# Mutating a minibinder against an Alistipes PepSY-like protein

A tryptophan in a short loop is the landmark of this site on the target, a putative beta-lactamase-inhibitor-like PepSY-like domain-containing protein from Alistipes. The binder is a helical miniprotein of 78 residues.

Target sequence: MKKFLLLLVCAATAFSVSAAPQKVDFGKLPKSSQEFIQKNFPKEKVKDVEMDREASWDKYTVFFNSGNQISFEGGSGNWSEIIMKNGPVPATAIPVKIKTYAGAKYPNLHIMMLATTADGYKAKLSDGTFLYFDSNGDFVKAEK

Starting binder sequence: SEEEEAEIRRMIEEEMRRIDANPGGGIEENMARVYRIPERMDEVGASPELAQAFRKLNAKFEPFYKAWRAEQPAAQAA

The two are predicted to dock like this:
């Protein structure tokens, strides 16, 4: 019976979607997402957490009192987007190859936004420059 | 395990083929199957390569989902 109940849940074909993201408790985030925030954003205070059903996962967006925000892929718990309005993306949150390249090539600029893409990573510097990296973290191109 | 990662990769490839064969059709059914993948990846401890493959599936599926979602009634419950 319990195996068949699990199969019925997995076989459910209808997803409910809303016109807007829903507020949810911080505890609804995957545990790895909660730990990522505690490790890399220890001074931030959570203001709201929103959940929105996207194509391949439930997207969780954590809004901090500072105006900074971070989004995670539900299920996997991986971050998908970090957007900083106040201060740069913490160095500990940045993949090592990206941090190393940006620090060497743009030593007076800071990463203010970081996102995963189908092809790798996209970063925005404090002067508005976009940097693109492949899935290995190797630099691809810069754009203004 | 290696077998579990291979299974998840086959799940990803299968959904890629389903979308290619019927672009824009069966969105809710596709979502139901695709949503199992990130949960399985978390259980297995998926490699960076598997995570990248999944992002490519998402990029293929996302435009059709967004078009479908834009046509859904705003009154639908989450």

The binder's second and third helices meet the target around that tryptophan, Trp57. All structures and binding effects described here come from computation, not experiment. Mutations are always in the binder, and each mutant is compared with the parent sequence, the best design so far.

## 1. Y35M + Q52E + Q76M

Y35M + Q52E + Q76M is predicted to be severely damaging, with no reliable bound arrangement. The binder's Tyr35 lies against target Phe15 and the Trp57 loop, hydrogen bonding to the backbone there and to Asp58. Methionine lacks both ring and hydroxyl, a plausible cause, although the other mutations may contribute.

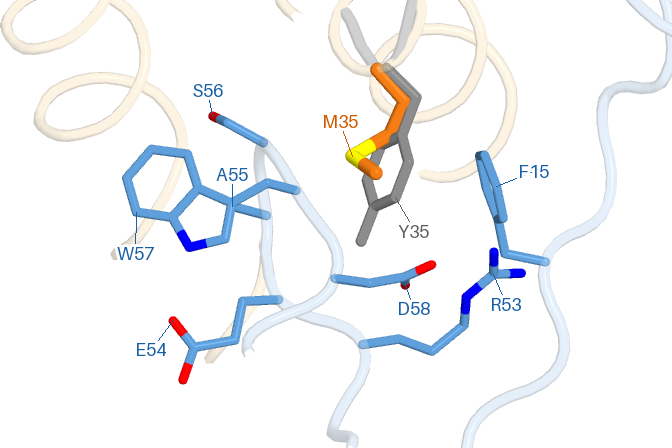
Y35M overlaid on the parent's pose near target Phe15 and Arg53 to Asp58, with the old side chain gray, the new one orange and target residues blue. Here and below, any dashes link polar atoms that lie close in one sampled model; the discussion ignores those that don't recur across predictions.

## 2. Y35N + R36F + A74I

With Y35N + R36F + A74I, predicted affinity falls sharply and docking becomes uncertain. The binder's Arg36 and Ala74 have little contact to lose, so suspicion again rests on Tyr35. Asparagine can hydrogen bond but probably lacks the reach.

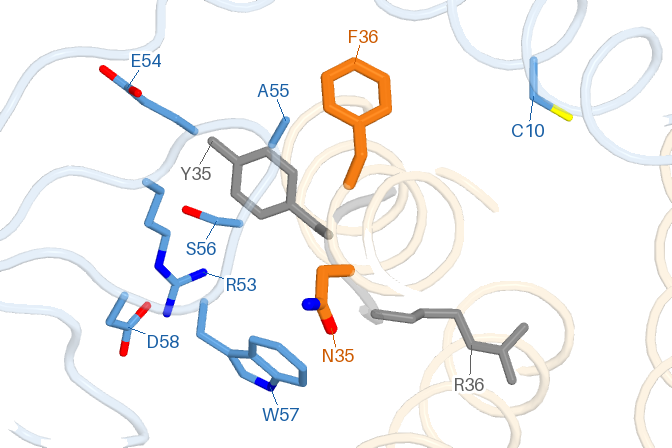
Y35N and R36F, with target Cys10 and Arg53 to Asp58.

## 3. A32K + A74G + Q76T

A32K + A74G + Q76T is predicted to destabilize the complex greatly, leaving no dependable model. Lysine puts a long, charged chain where the binder's Ala32 meets target Phe15, while glycine and threonine could loosen the fourth helix. These effects cannot be separated.

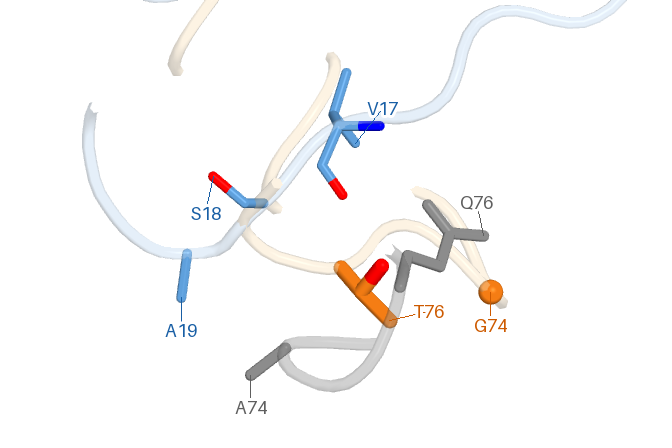
Q76T and A74G overlaid on the parent's pose, near target Val17, Ser18 and Ala19.

## 4. F61L

F61L alone sends computed binding far down. In the third helix, Phe61 rests against target Ala55, whereas leucine only grazes Ala55 and Ser56. The binder's Arg55 and Asn58 gain hydrogen bonds, but its Tyr35 loses those to target Asp58. The ring may help seat the whole loop.

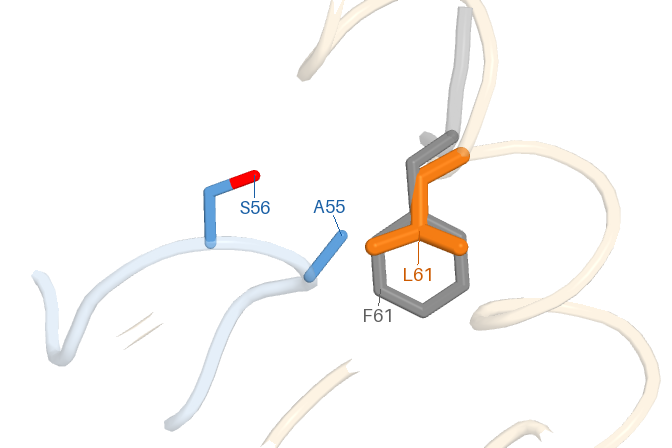
F61L beside target Ala55 and Ser56.

## 5. D42N

D42N is predicted to boost binding. In the second helix, Asp42 only skims target Gly75 and Ser76; asparagine hydrogen bonds to the Gly75 backbone and settles against Ser76. An amide can donate a hydrogen bond where a carboxylate cannot, which likely explains the gain. This mutant becomes the parent sequence.

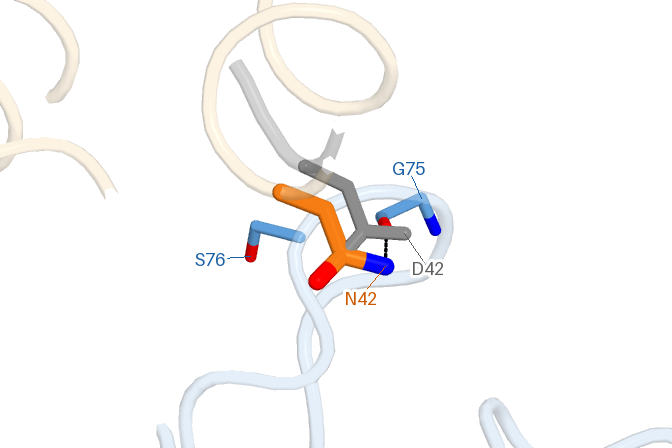
D42N beside target Gly75 and Ser76.

## 6. E39L + R55Y + R69K

E39L + R55Y + R69K is predicted to diminish binding substantially. The new Tyr55 trades target Thr116 for Trp57, Thr117, Ala118 and a hydrogen bond to Glu73. Lys69 keeps the salt bridge to target Asp52 but drops arginine's bonds to the Ser18 and Arg53 backbones, and the binder's Asn42 loses its hydrogen bond. These losses apparently outweigh the new contacts.

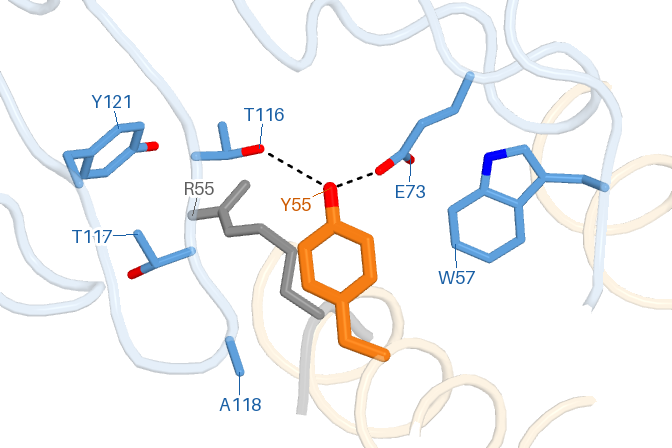
R55Y among target Trp57, Glu73, Thr116 to Ala118 and Tyr121.

## 7. A75S

A75S is predicted to be tolerated. This fourth-helix alanine has no consistent partner, and serine merely brushes target Ser18. The parent sequence is retained.

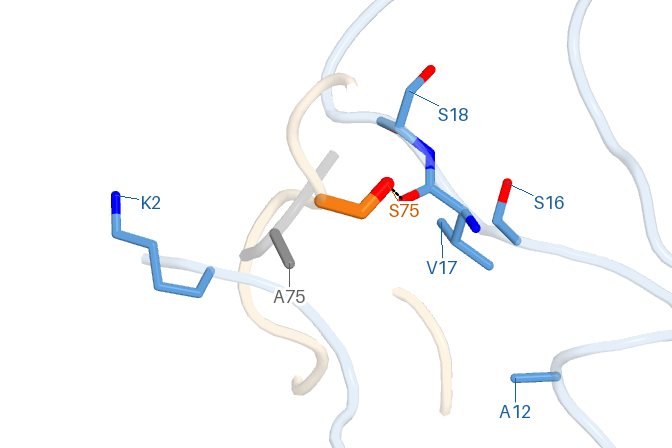
A75S, with target Lys2, Ala12 and Ser16 to Ser18.

## 8. Y35F + F54S + Y65F

For Y35F + F54S + Y65F, computed binding goes down steeply. Without its hydroxyl, Phe35 loses the hydrogen bonds to target Glu54, Trp57 and Asp58, and Phe65 likewise loses the bond to the target's Arg53 backbone. Ser54 hardly reaches target Trp57. Each loss could matter.

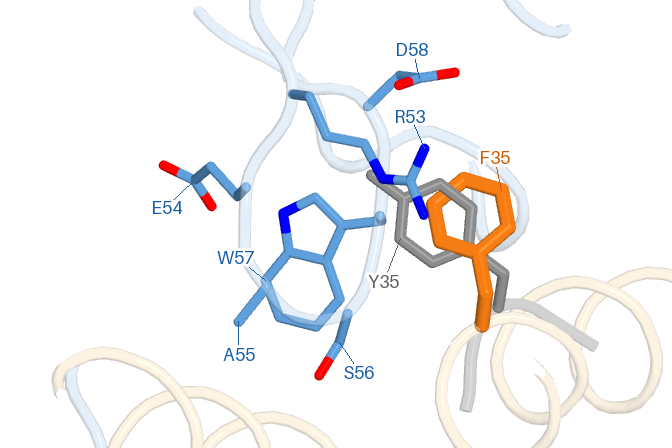
Y35F beside target Arg53 to Asp58.

## 9. M31K + R55L + N58L

M31K + R55L + N58L is predicted to be highly damaging, and no trustworthy complex emerges. Leucine cannot reproduce the hydrogen bond from the binder's Asn58 to target Ser56, and Lys31 would bring positive charge near target Arg53. The binder's Arg55, which rests on target Thr116, is also gone.

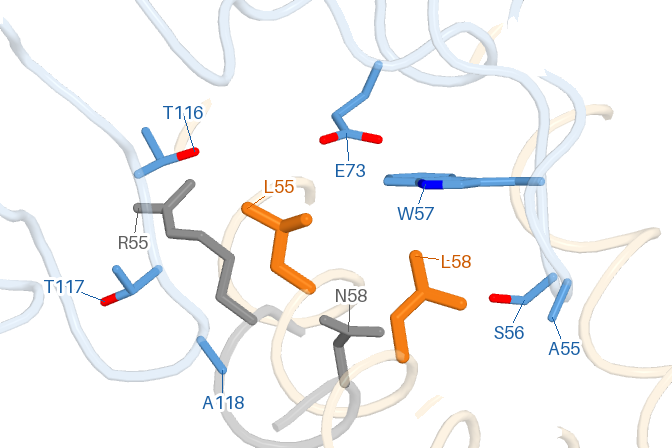
R55L and N58L, with target Ala55 to Trp57, Glu73 and Thr116 to Ala118.

## 10. E39S + R55N + A75P

Under E39S + R55N + A75P, predicted affinity falls heavily and the binder's placement is unresolved. Asparagine may be too short to replace arginine against target Thr116, and proline may disrupt the fourth helix. The binder's Glu39 has only marginal contacts to give up.

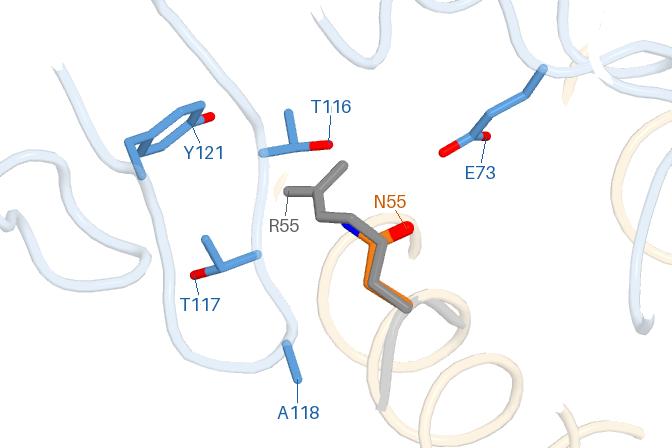
R55N overlaid on the parent's pose, near target Glu73, Thr116 to Ala118 and Tyr121.

## 11. N42E

N42E is predicted to destabilize the complex severely, with no credible docking. Glutamate restores a negative charge and cannot donate asparagine's hydrogen bond to target Gly75. Since the starting aspartate still allowed docking, the extra length probably hurts too.

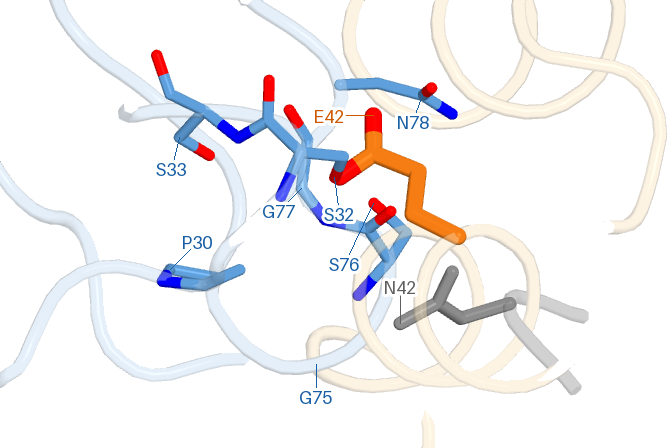
N42E overlaid on the parent's pose, near target Pro30, Ser32, Ser33 and Gly75 to Asn78.

## 12. M41I + F54L + K56I

M41I + F54L + K56I is predicted to be advantageous. Leu54 keeps phenylalanine's contact with target Trp57 but releases Ser56, and both isoleucines remain peripheral. Elsewhere, the binder's Met31 gains target Phe15, and its Arg55 hydrogen bonds to Thr116. A subtle reseating may be responsible, but no single mutation can be credited. All three enter the parent sequence.

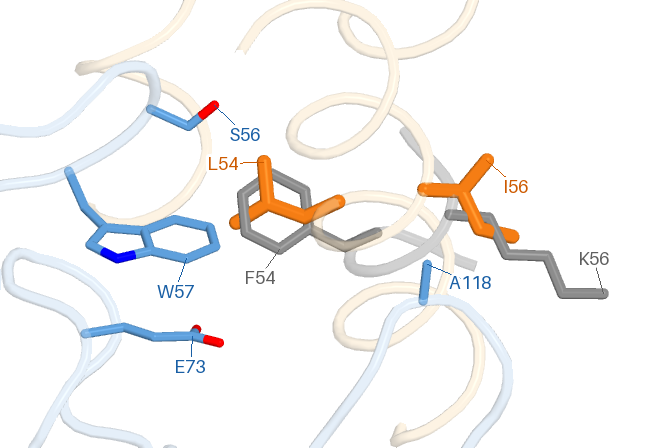
F54L and K56I, with target Ser56, Trp57, Glu73 and Ala118.

## 13. E39S

E39S leaves computed binding essentially unchanged, and the parent sequence stays. Serine, like glutamate, sits at the fringe of target Gly75 and Ser76. This suggests that R55N or A75P accounts for the drop in mutant 10.

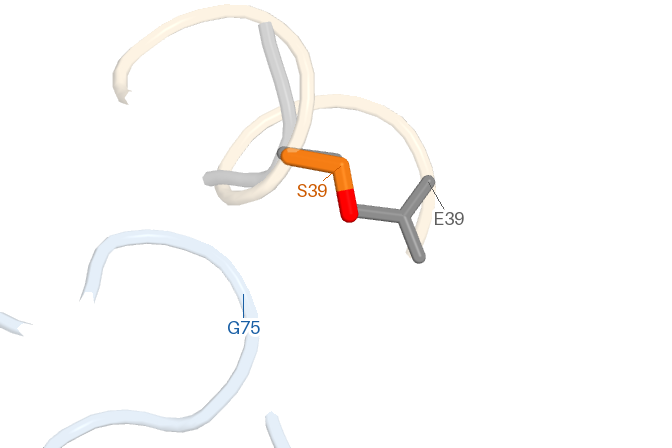
E39S near target Gly75.

## 14. E28K + L54T + A75S

E28K + L54T + A75S is predicted to diminish binding drastically, leaving the bound position uncertain. A75S is neutral alone, which points to the others. Lysine reverses the charge beside target Cys10, and threonine offers target Trp57 less nonpolar surface than leucine does.

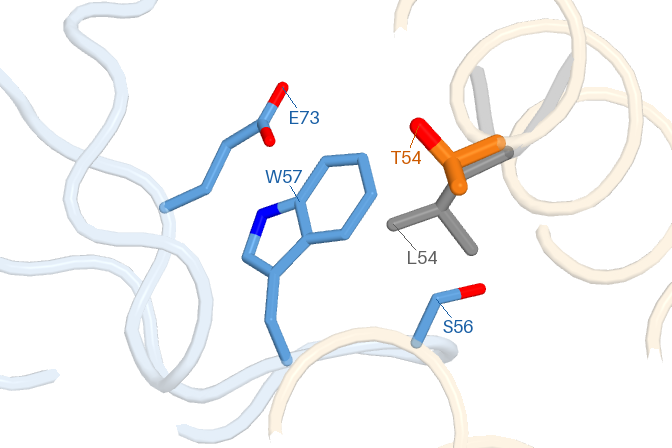
L54T overlaid on the parent's pose, near target Ser56, Trp57 and Glu73.

## 15. Q52R

With Q52R, predicted affinity falls a long way. In the third helix, Gln52 hydrogen bonds to the backbone of target Thr117 and Ala118. Arginine gives up these bonds for one to target Ser135, suggesting that the shorter, neutral amide suits this loop better.

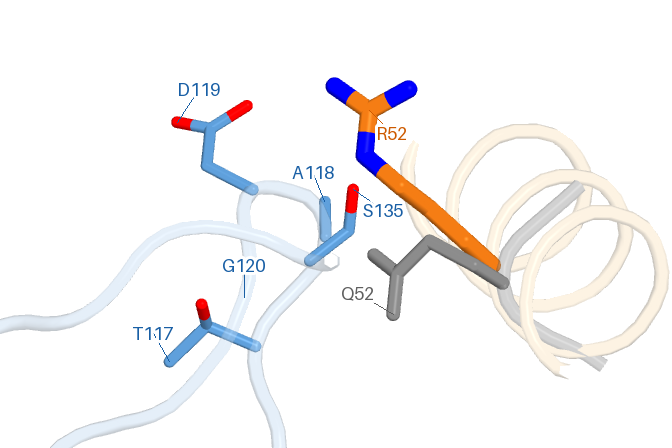
Q52R beside target Thr117 to Gly120 and Ser135.

## 16. N58Y + A75N + A78F

N58Y + A75N + A78F is predicted to be very damaging, yielding no convincing complex. The binder's Asn58 nestles against target Ser56 and Trp57, bonding to the serine's side chain and backbone. Tyrosine may be too bulky there, although phenylalanine at the binder's tail could also crowd target Ala19.

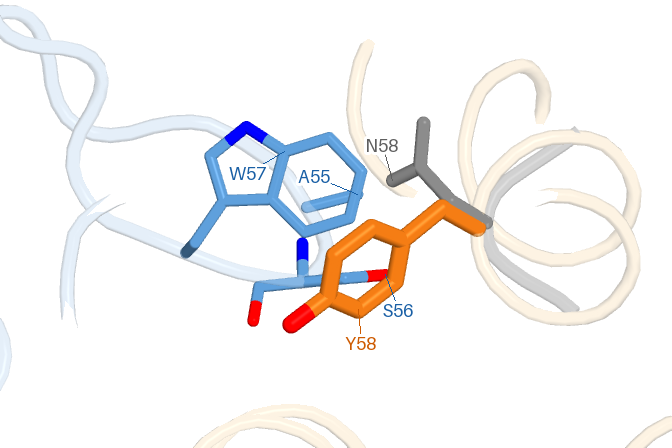
N58Y overlaid on the parent's pose, near target Ala55, Ser56 and Trp57.

## 17. F61Y

F61Y brings computed binding down. The ring still meets target Ala55, but the hydroxyl gains no hydrogen bond to the target, and the binder's Tyr35 loses its bond to the Asp58 backbone. As with leucine, a change here seems to disturb the neighboring network.

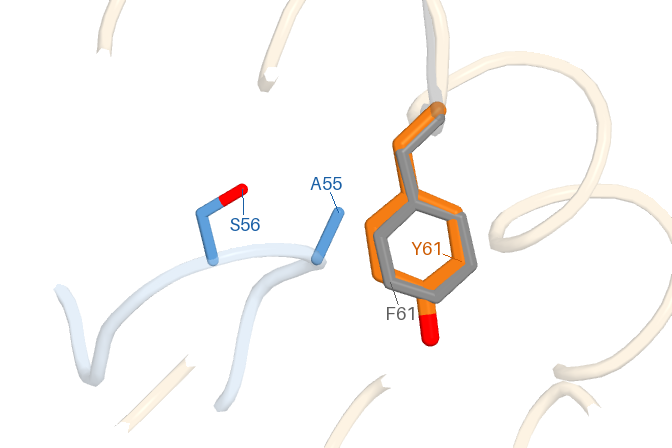
F61Y beside target Ala55 and Ser56.

## 18. E29D

E29D is predicted to be neutral and is not carried forward. Neither acid makes lasting contact with the target from this second-helix position. The binder's Arg55 loses its hydrogen bond to target Thr116 at no evident cost.

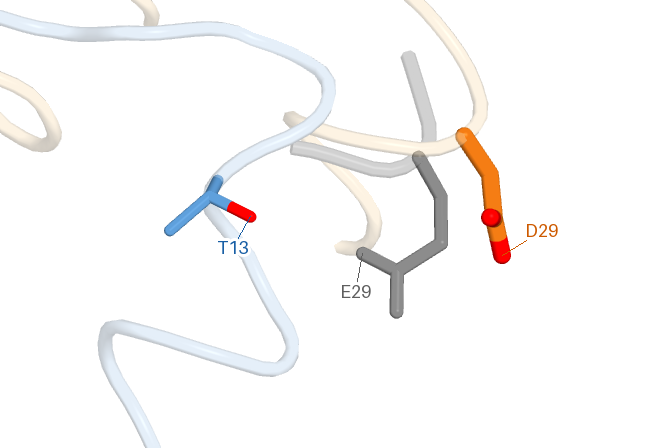
E29D, with target Thr13.

## What the predictions favor

The best design is mutant 12, carrying M41I + D42N + F54L + K56I. It has a confidently modelled interface and is predicted to bind far better than the starting binder.

Final binder sequence: SEEEEAEIRRMIEEEMRRIDANPGGGIEENMARVYRIPERINEVGASPELAQALRILNAKFEPFYKAWRAEQPAAQAA

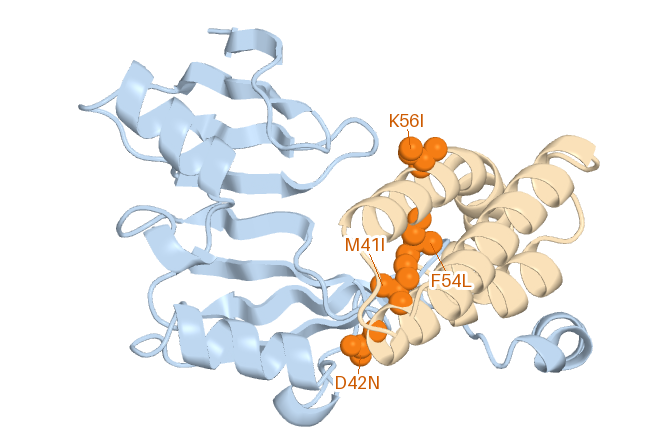
The final complex, with the target pale blue, the binder pale orange and side chains that differ from the start as orange spheres.

The predictions favor a binder that surrounds the target's Trp57 loop with nonpolar surface and well-placed hydrogen bonds. On the binder, that means tyrosines at 35 and 65, asparagine at 58 and a sizeable hydrophobic residue such as leucine at 54, though these preferences rest on combined mutations. Arg55 near target Glu73 and Thr116, and Arg69 at target Asp52, extend the interface, with the same caveat.

Single mutations give firmer guidance. The models prefer phenylalanine at binder position 61, against target Ala55, and neutral amides facing the target's loop backbones: Asn42 at Gly75, and Gln52 at Thr117 and Ala118. Peripheral binder positions 29, 39 and 75 accept modest changes without predicted gain.

The predictions argue against an acid at binder position 42, arginine at 52, and leucine or tyrosine at 61. More tentatively, they discourage any replacement that strips the binder's Tyr35, Asn58, Tyr65 or Arg69 of its hydrogen bonds to the target.